# A nanobody against the sulfurtransferase-like protein YedF

The target, selenium metabolism protein YedF from an Armatimonadota bacterium: MVEVKAVVVGSVGLGHGDEKLGGILLANFLRLLGERDSLPDYVILWNEGVKLALEDSMWINHLRNLESKGVRIILCRTCIEYFGLEGKTVVGEIGNMAQIQEILLKNVSLTV

The starting binder, a 121-residue nanobody: QVQLVESGGGLVQAGDSLRLSCAASGLTISDYIMGWFRQAPGREREFVASIRGDGSDTYGTDSVKGRFAISRDNAKNTMYLQMNSLKPEDTAVYYCAAWGNPYSREPKRYWGQGTQVTVSS

Backbone model:
Amino acid sequence: MVEVKAVVVGSVGLGHGDEKLGGILLANFLRLLGERDSLPDYVILWNEGVKLALEDSMWINHLRNLESKGVRIILCRTCIEYFGLEGKTVVGEIGNMAQIQEILLKNVSLTV
Amino acid sequence: QVQLVESGGGLVQAGDSLRLSCAASGLTISDYIMGWFRQAPGREREFVASIRGDGSDTYGTDSVKGRFAISRDNAKNTMYLQMNSLKPEDTAVYYCAAWGNPYSREPKRYWGQGTQVTVSS
Repeated sequence: MVEVKAVVVGSVGLGHGDEKLGGILLANFLRLLGERDSLPDYVILWNEGVKLALEDSMWINHLRNLESKGVRIILCRTCIEYFGLEGKTVVGEIGNMAQIQEILLKNVSLTV
Repeated sequence: QVQLVESGGGLVQAGDSLRLSCAASGLTISDYIMGWFRQAPGREREFVASIRGDGSDTYGTDSVKGRFAISRDNAKNTMYLQMNSLKPEDTAVYYCAAWGNPYSREPKRYWGQGTQVTVSS
């Protein structure tokens, strides 16, 4: 079985379509990801996905759980700046596109 | 330059206790998630336990839960792993690590050099 090392989240939901359902699906996905015996090395948040890392987000506890288990959460710097979120994200590390690209090109990656 | 230095490893018998220390320089441990990983010969490195930078939340894997306790002393910039009821399966090189600083501009996990823990039956 191919072992995914990096999971990329680019929005505040899974899939295209109903936004409320997409948000519920993403919460379930992140919760279950953190319950696995084998965890990815990275979760990459870019585009609207950086909003998951806000203190009041419905996904924040799932992200905290992943990070506490050794998963590195990487937030897109350009995205943070675009949405005016400097200083408002409470999990993860801020990375630029070159650093994110390096991770994605050197690892088996899944975009959800 | 960041440096993490482990100490406190050794050879003990099953059921004994050890306390590992991780002294940090070049970073402030309260800004990071601090944690321990271990690697037994011929096995992949595995996560053991972590403590969040604000000092209140800890996590330990099921294999060590109830036996190992992670803590830190921010004034000494040092993290600890209290290992009780040691088993031969706990034999490994133990590494301290730091990650998850939300103010970091370079996403990087820092590692110590490791300290050997050997538990004989």

The site ran from a target helix carrying Arg64, Glu67, Ser68 and Lys69, through Gly70, to Arg72 on a strand. Beside these lay the target's Thr89 to Gly95 stretch, Arg77 and Gln99. The binder's second complementarity-determining loop, CDR2, faced the helix, while CDR3 reached from the helix end across the strands.

Every structure and binding effect described here was computed, not measured. Numbering is sequential along each chain and follows no antibody scheme. All edits were to the binder, and each mutant was built on and compared with the baseline, the best design up to that point.

## The helix and its neighbouring strands

The first mutant was S50R/W99I/S104W/R109L. Predicted verdict: a large loss. Binder Ser50, Trp99 and Arg109 had hydrogen-bonded to the target backbone at Ser68, Glu67 and Gly70, respectively. Isoleucine and leucine side chains cannot form such bonds, but the mutant could not be placed reliably, and no single edit could be blamed.

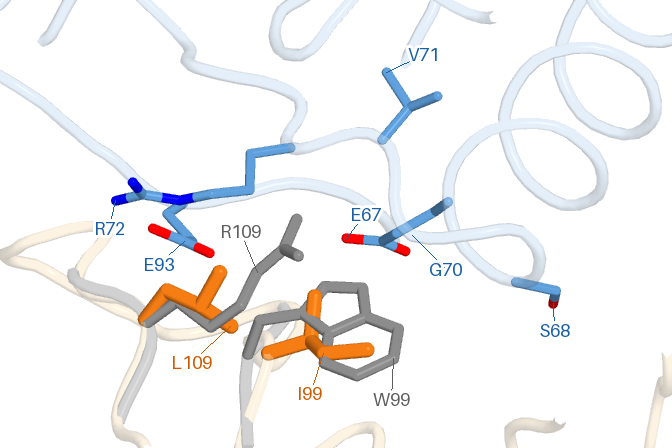
W99I and R109L laid onto the baseline pose near target Glu67, Gly70 and Arg72, with old side chains gray, new ones orange and target residues blue. These views use one predicted model apiece and draw its polar contacts as dashes; the text counts only contacts that most of the models share.

Variant R52F/S104Q was predicted to be strongly affinity-lowering. Binder Arg52 had formed a salt bridge with target Glu67 and a hydrogen bond with target Ser68, neither possible for phenylalanine. Binder Ser104 had only grazed target Ile94, so position 52 was the likelier cause, though no dependable complex emerged.

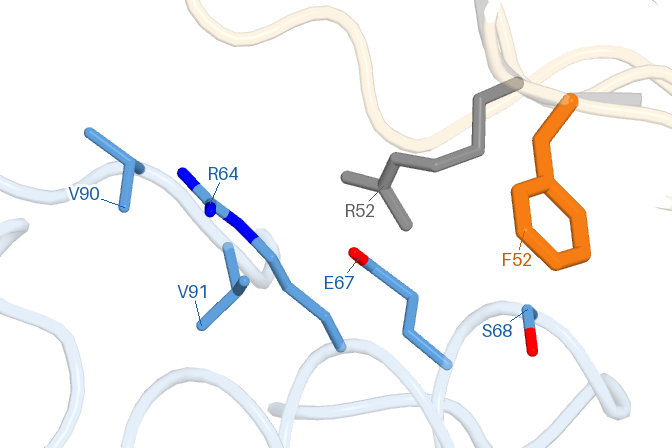
R52F beside target Arg64, Glu67 and Ser68.

Compared with the baseline, the binder carrying S56G/R105S showed a gain in predicted affinity. Binder Ser105 kept the backbone hydrogen bond to target Arg77 without holding a positive charge beside it, which plausibly relieved repulsion. Binder position 56 had no lasting contact before or after, although a contribution could not be excluded. Both edits entered the baseline.

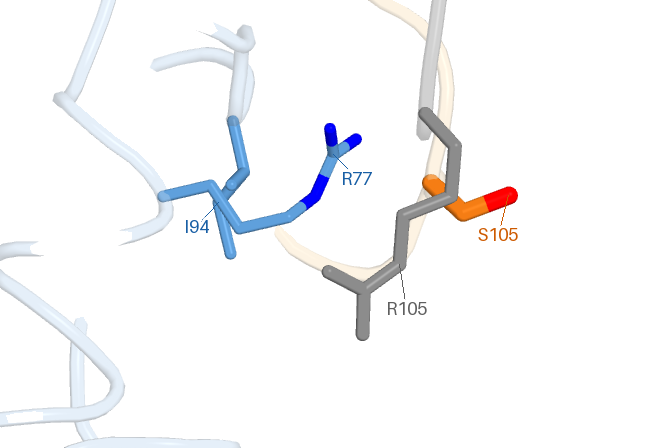
R105S beside target Arg77 and Ile94.

For the R52K/S105T mutant, modelled binding deteriorated sharply. Lysine kept the charge of binder Arg52 but lacked the flat, branched guanidinium tip of a side chain that had engaged target Arg64, Glu67 and Ser68. Threonine added a branch where the binder backbone met target Arg77. No trustworthy structure resulted, and the two effects could not be separated.

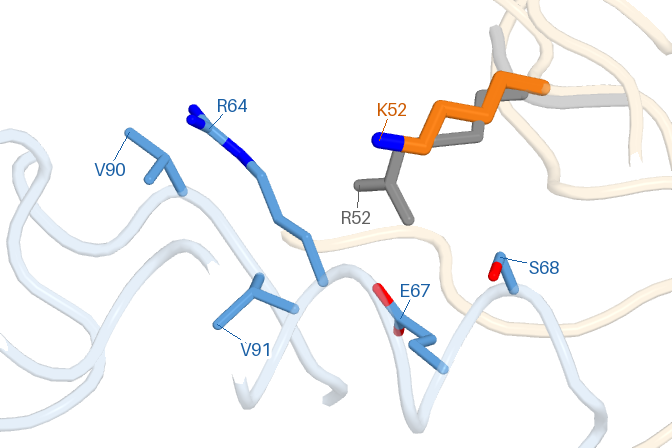
R52K with target Arg64, Glu67 and Ser68.

S50H/D54E/Y59W/R109Y on the target: a severe predicted impairment. Binder Ser50 had bonded to the backbone of target Ser68, binder Asp54 had paired with target Arg64, and binder Tyr59 and Arg109 had rested against target Lys69 and Arg72. The three CDR2 edits all added bulk and may have crowded the helix, but the mutant's placement was uncertain.

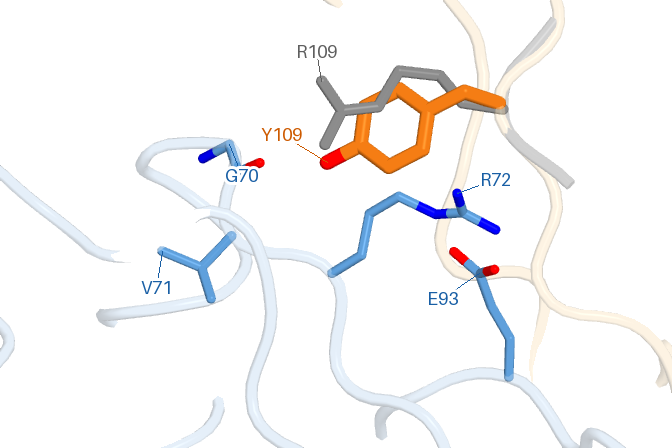
R109Y laid onto the baseline pose near target Gly70 and Arg72.

Next came I29L/W99Y/S105T/E106R. Computed verdict: a loss. Binder Tyr99 kept the hydrogen bond to the backbone of target Glu67 and added one to target Gly70. However, binder Thr105 lost the backbone bond to target Arg77, and binder Arg106 and Leu29 made no stable contact. A new bond in one place evidently did not ensure a better interface overall.

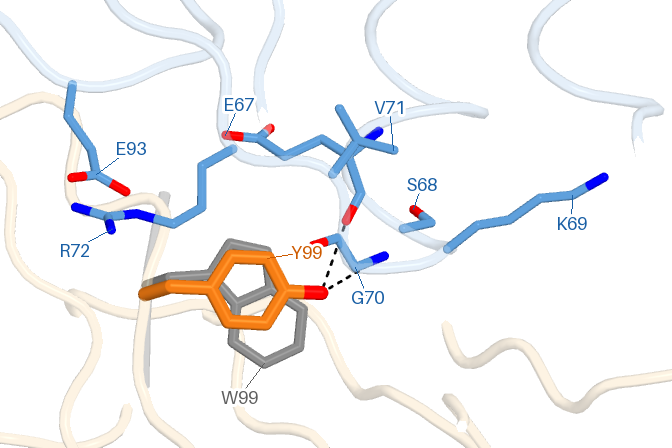
W99Y beside target Glu67, Gly70 and Arg72.

Variant R109E was computed to lower affinity greatly. Binder Arg109 had lain against target Arg72 despite their like charges, and had donated a hydrogen bond to the backbone of target Gly70. Glutamate offered an opposite charge, yet gave no convincing complex. Losing that bond, or bringing an acid near target Glu93, might have mattered.

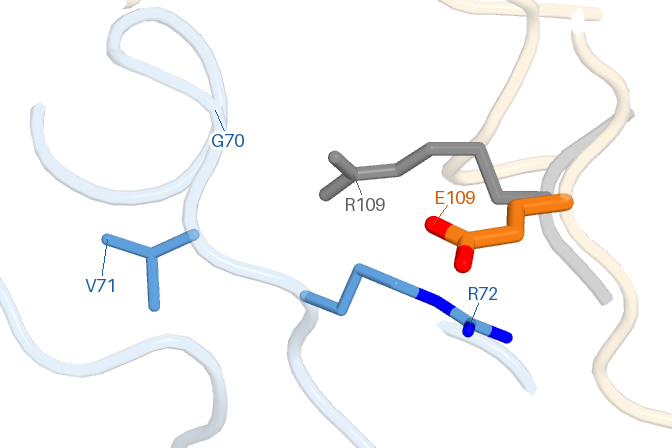
R109E beside target Gly70, Val71 and Arg72.

Relative to the baseline, the binder carrying S105W/E106W/K108W/R109Q showed a large loss of predicted affinity. The backbones of binder Ser105 and Lys108 had bonded to target Arg77 and Glu93. Three tryptophans may have kept the loop from lying so close, although the change at 109 could also have contributed, and the binding geometry was unresolved.

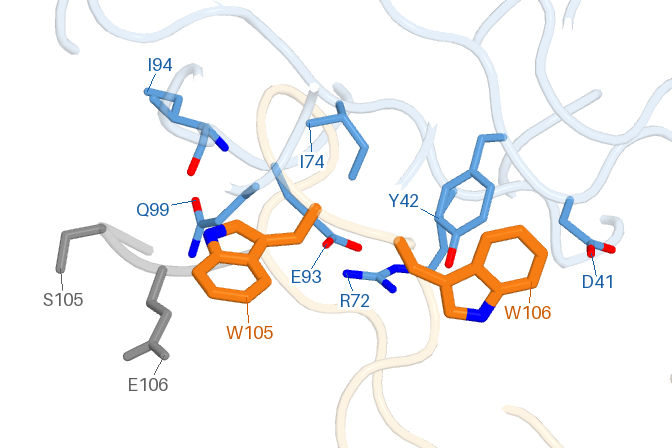
S105W and E106W laid onto the baseline pose near target Glu93, Ile94 and Gln99.

For the R52H mutant, binding was expected to deteriorate severely. This lone edit isolated binder Arg52, and without it no reliable complex was found. Histidine is shorter and mostly neutral, so it probably could not both pair with target Glu67 and reach target Ser68.

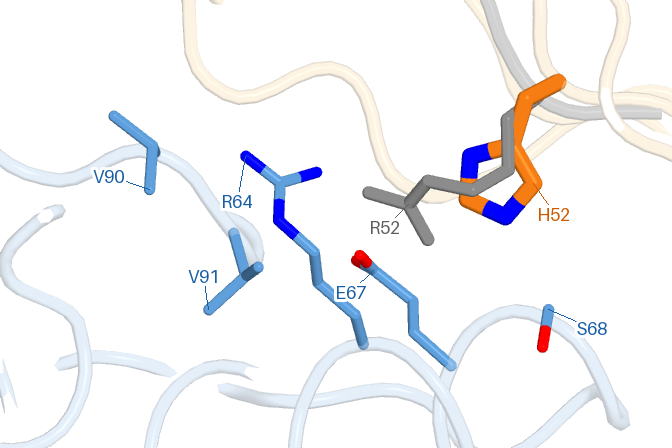
R52H beside target Arg64, Glu67 and Ser68.

## CDR3 along the target's Thr89 to Gly95 stretch

N101Q/E106K on the target: a predicted impairment. The old residues had brushed the target, and the new ones made no persistent contact. Elsewhere, binder Tyr103 gained contacts with target Thr89 and Val90, while binder Asp62 approached the like-charged target Asp37. Binder Gly100 and Ser105 lost their backbone bonds to target Glu93 and Arg77, and binder Pro107 left target Gly95, suggesting an unfavorable shift of the loop.

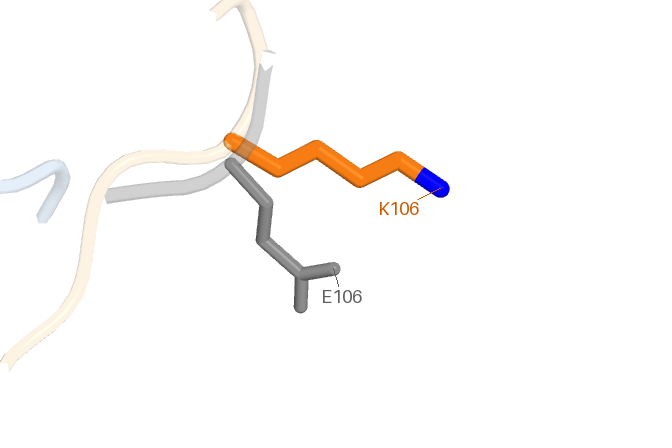
E106K with the old binder laid onto the new pose and no target residue near enough to draw.

The next mutant was P102K. Predicted verdict: a gain. Binder Lys102 lay against target Val90, as proline had, and binder Phe47 lost its contact with target Gly70, so the contacts did not explain the result. Removing proline's ring may have let the backbone settle more comfortably. The edit was carried forward.

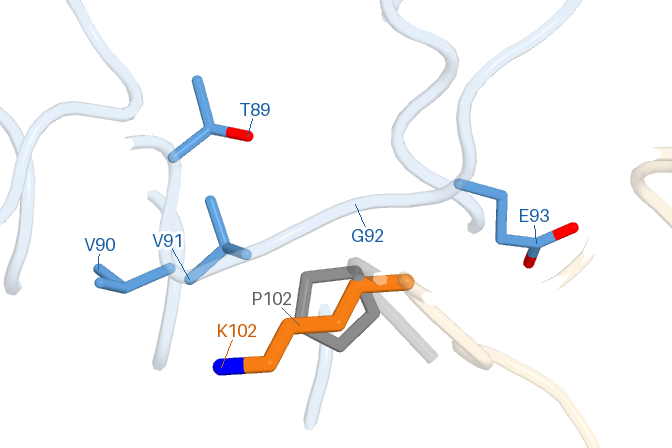
P102K beside target Val90, Val91 and Gly92.

Variant I33V/K102R/S105D/R109S was predicted to be affinity-enhancing. Binder Val33 still touched target Glu67, while binder Arg102 stayed against target Val90 and gained a backbone-to-backbone hydrogen bond with target Gly92. Binder Asp105 kept its backbone bond to target Arg77 and brought a complementary charge, though no salt bridge appeared. Binder Ser109 gave up the bond to target Gly70 for one to target Arg72, removing a like-charge pairing. All four edits joined the baseline, and none could be credited alone.

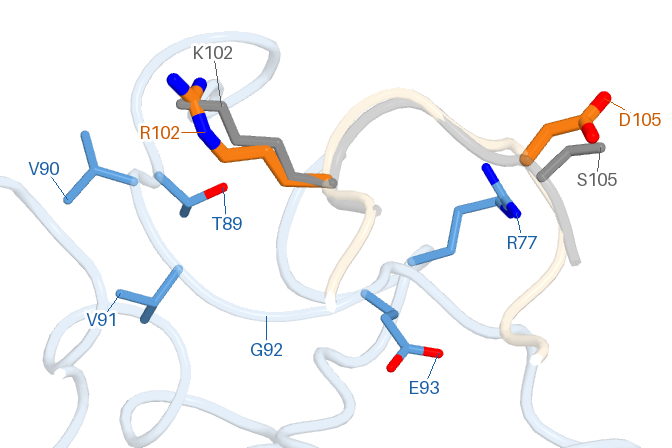
K102R and S105D with target Arg77, Val90 and Gly92.

Against this baseline, the binder carrying G100K/R102Y/E106I/S109G showed a steep loss of computed affinity. Binder Gly100 had bonded through its backbone to target Glu93, where a long side chain might not have fitted. Glycine at 109 also removed the binder hydroxyl available to target Arg72. Without a credible structure, both explanations remained conjecture.

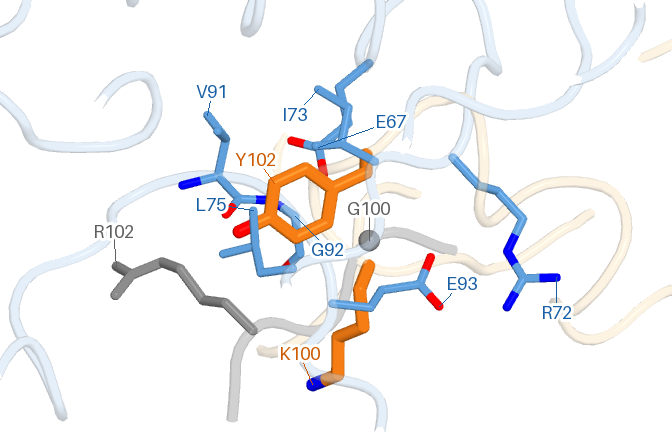
R102Y and G100K laid onto the baseline pose near target Val91, Gly92 and Glu93.

## CDR2 on the helix, and the flanks of CDR3

For the S50Q/R52Y/W99I/K108R mutant, predicted binding fell drastically. Binder Ser50, Arg52 and Trp99 had together supplied polar bonds to target Glu67 and Ser68. Replacing them all probably dismantled that arrangement, although the complex was too uncertain to show it or to reveal any effect of K108R.

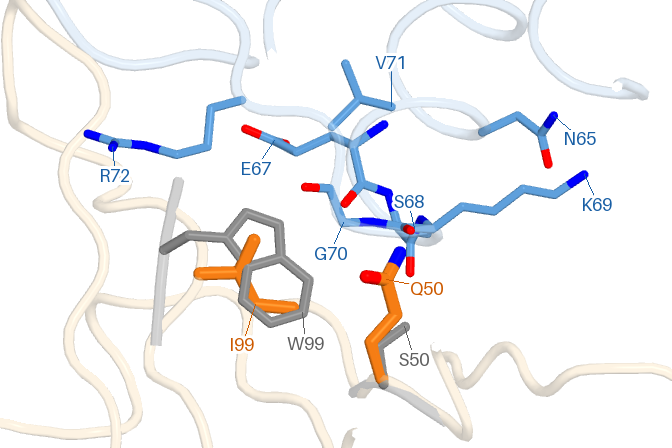
W99I and S50Q laid onto the baseline pose near target Glu67, Ser68 and Gly70.

R52K/E106F on the target: a major modelled impairment. Binder Glu106 had only skimmed target Arg77, Ile94 and Gln99, whereas binder Arg52 had bonded directly to the helix. The mutant found no well-defined position, and suspicion fell on the lysine it shared with R52K/S105T.

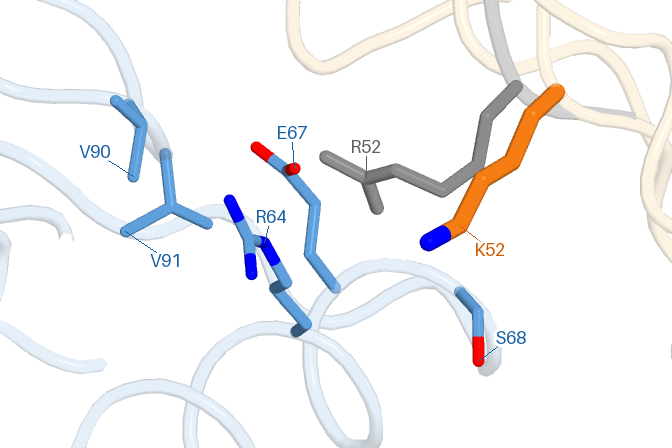
R52K near target Glu67, Ser68 and Val90.

Y59N was then tried alone. Predicted verdict: about neutral. Binder Asn59 kept tyrosine's contact with target Lys69 and added hydrogen bonds to target Asn65 and Ser68, but binder Arg52 lost its own bond to that serine. The changes may have cancelled, and the baseline kept Tyr59.

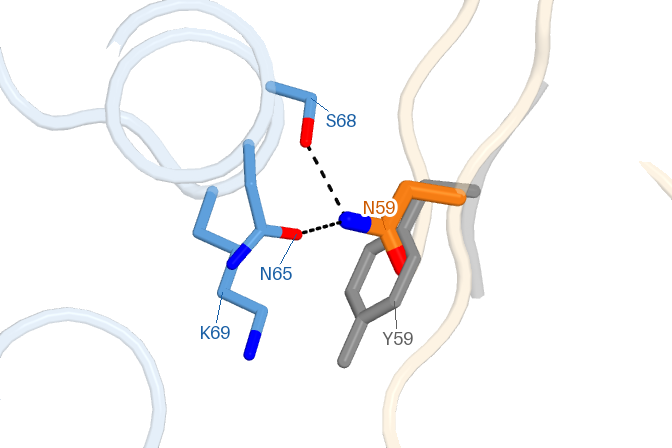
Y59N beside target Asn65, Ser68 and Lys69.

Variant R52D was modelled as strongly affinity-lowering. A short acid replaced the binder's salt-bridge partner for target Glu67, presumably turning attraction into repulsion. No reliable bound arrangement emerged.

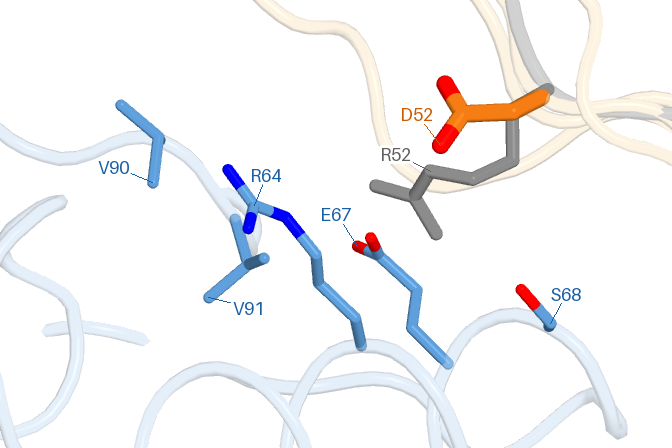
R52D laid onto the baseline pose near target Arg64, Glu67 and Ser68.

Compared with the baseline, the binder carrying R52K alone showed a large loss of predicted affinity. It could not be positioned with confidence either, so lysine was damaging even without an accompanying edit. Positive charge was apparently not enough: bridging target Glu67 and Ser68 seemed to require arginine's reach and several hydrogen-bond donors.

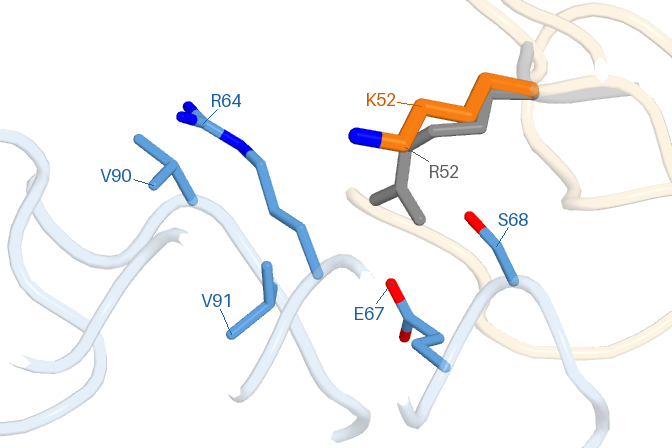
R52K laid onto the baseline pose near target Arg64, Glu67 and Ser68.

For the Y59M/P107D mutant, computed binding deteriorated greatly. Binder Met59 lay against target Ser68 and Lys69, but binder Asp107 lost proline's seat on target Glu93, Ile94, Gly95 and Gln99. The backbone bonds from binder Asp105 to target Arg77 and from binder Lys108 to target Glu93 also vanished. This pointed to P107D loosening the loop, although that edit was never isolated.

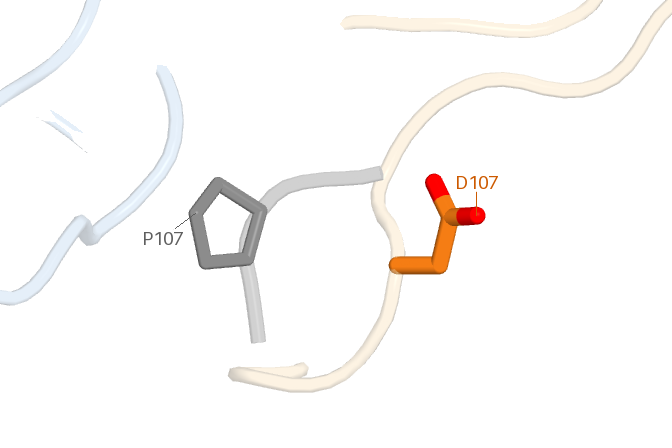
P107D with the old binder laid onto the new pose and no target residue within drawing range.

## What the target wants from a binder

The best design carried I33V/S56G/P102R/R105D/R109S and was predicted to bind far better than the start, with a confidently modelled interface.

Its sequence: QVQLVESGGGLVQAGDSLRLSCAASGLTISDYVMGWFRQAPGREREFVASIRGDGGDTYGTDSVKGRFAISRDNAKNTMYLQMNSLKPEDTAVYYCAAWGNRYSDEPKSYWGQGTQVTVSS

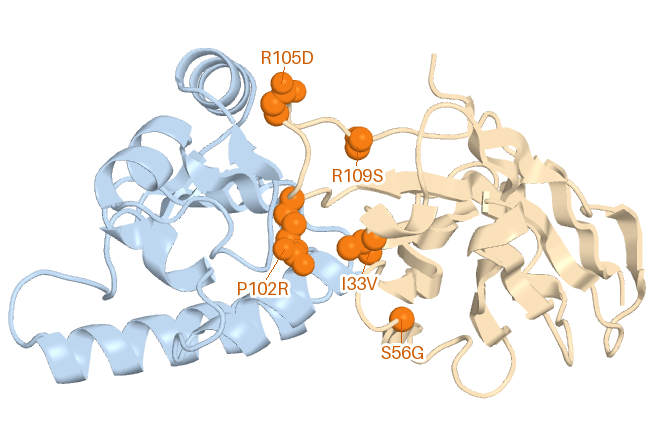
The whole final complex, with the target pale blue, the binder pale orange and side chains that differ from the start as orange spheres.

The predictions most clearly favored arginine at binder position 52, facing target Glu67 and Ser68. Lysine, histidine and aspartate each caused a large loss on their own. Around it, the best design kept binder Ser50 and Trp99 as hydrogen-bond donors to the target backbone, though neither was tested alone, and binder Val33 and Phe47 supplied packing. Binder position 59 accepted tyrosine or asparagine about equally.

Along CDR3, the predictions favored a loop whose backbone bonded to target Arg77, Gly92 and Glu93, with glycine at binder position 100 and proline at 107. Lysine outperformed proline at binder position 102, and arginine there belonged to a further gain. Improved combinations also placed small polar side chains opposite the target's arginines: serine or aspartate at binder position 105, and serine at 109.

The predictions disfavored replacing binder Arg52, placing glutamate at binder position 109, adding several bulky residues at once, and combinations that broke the backbone bonds of CDR3. Charge matching alone was a poor guide, and side-chain shape and loop geometry appeared to matter as well.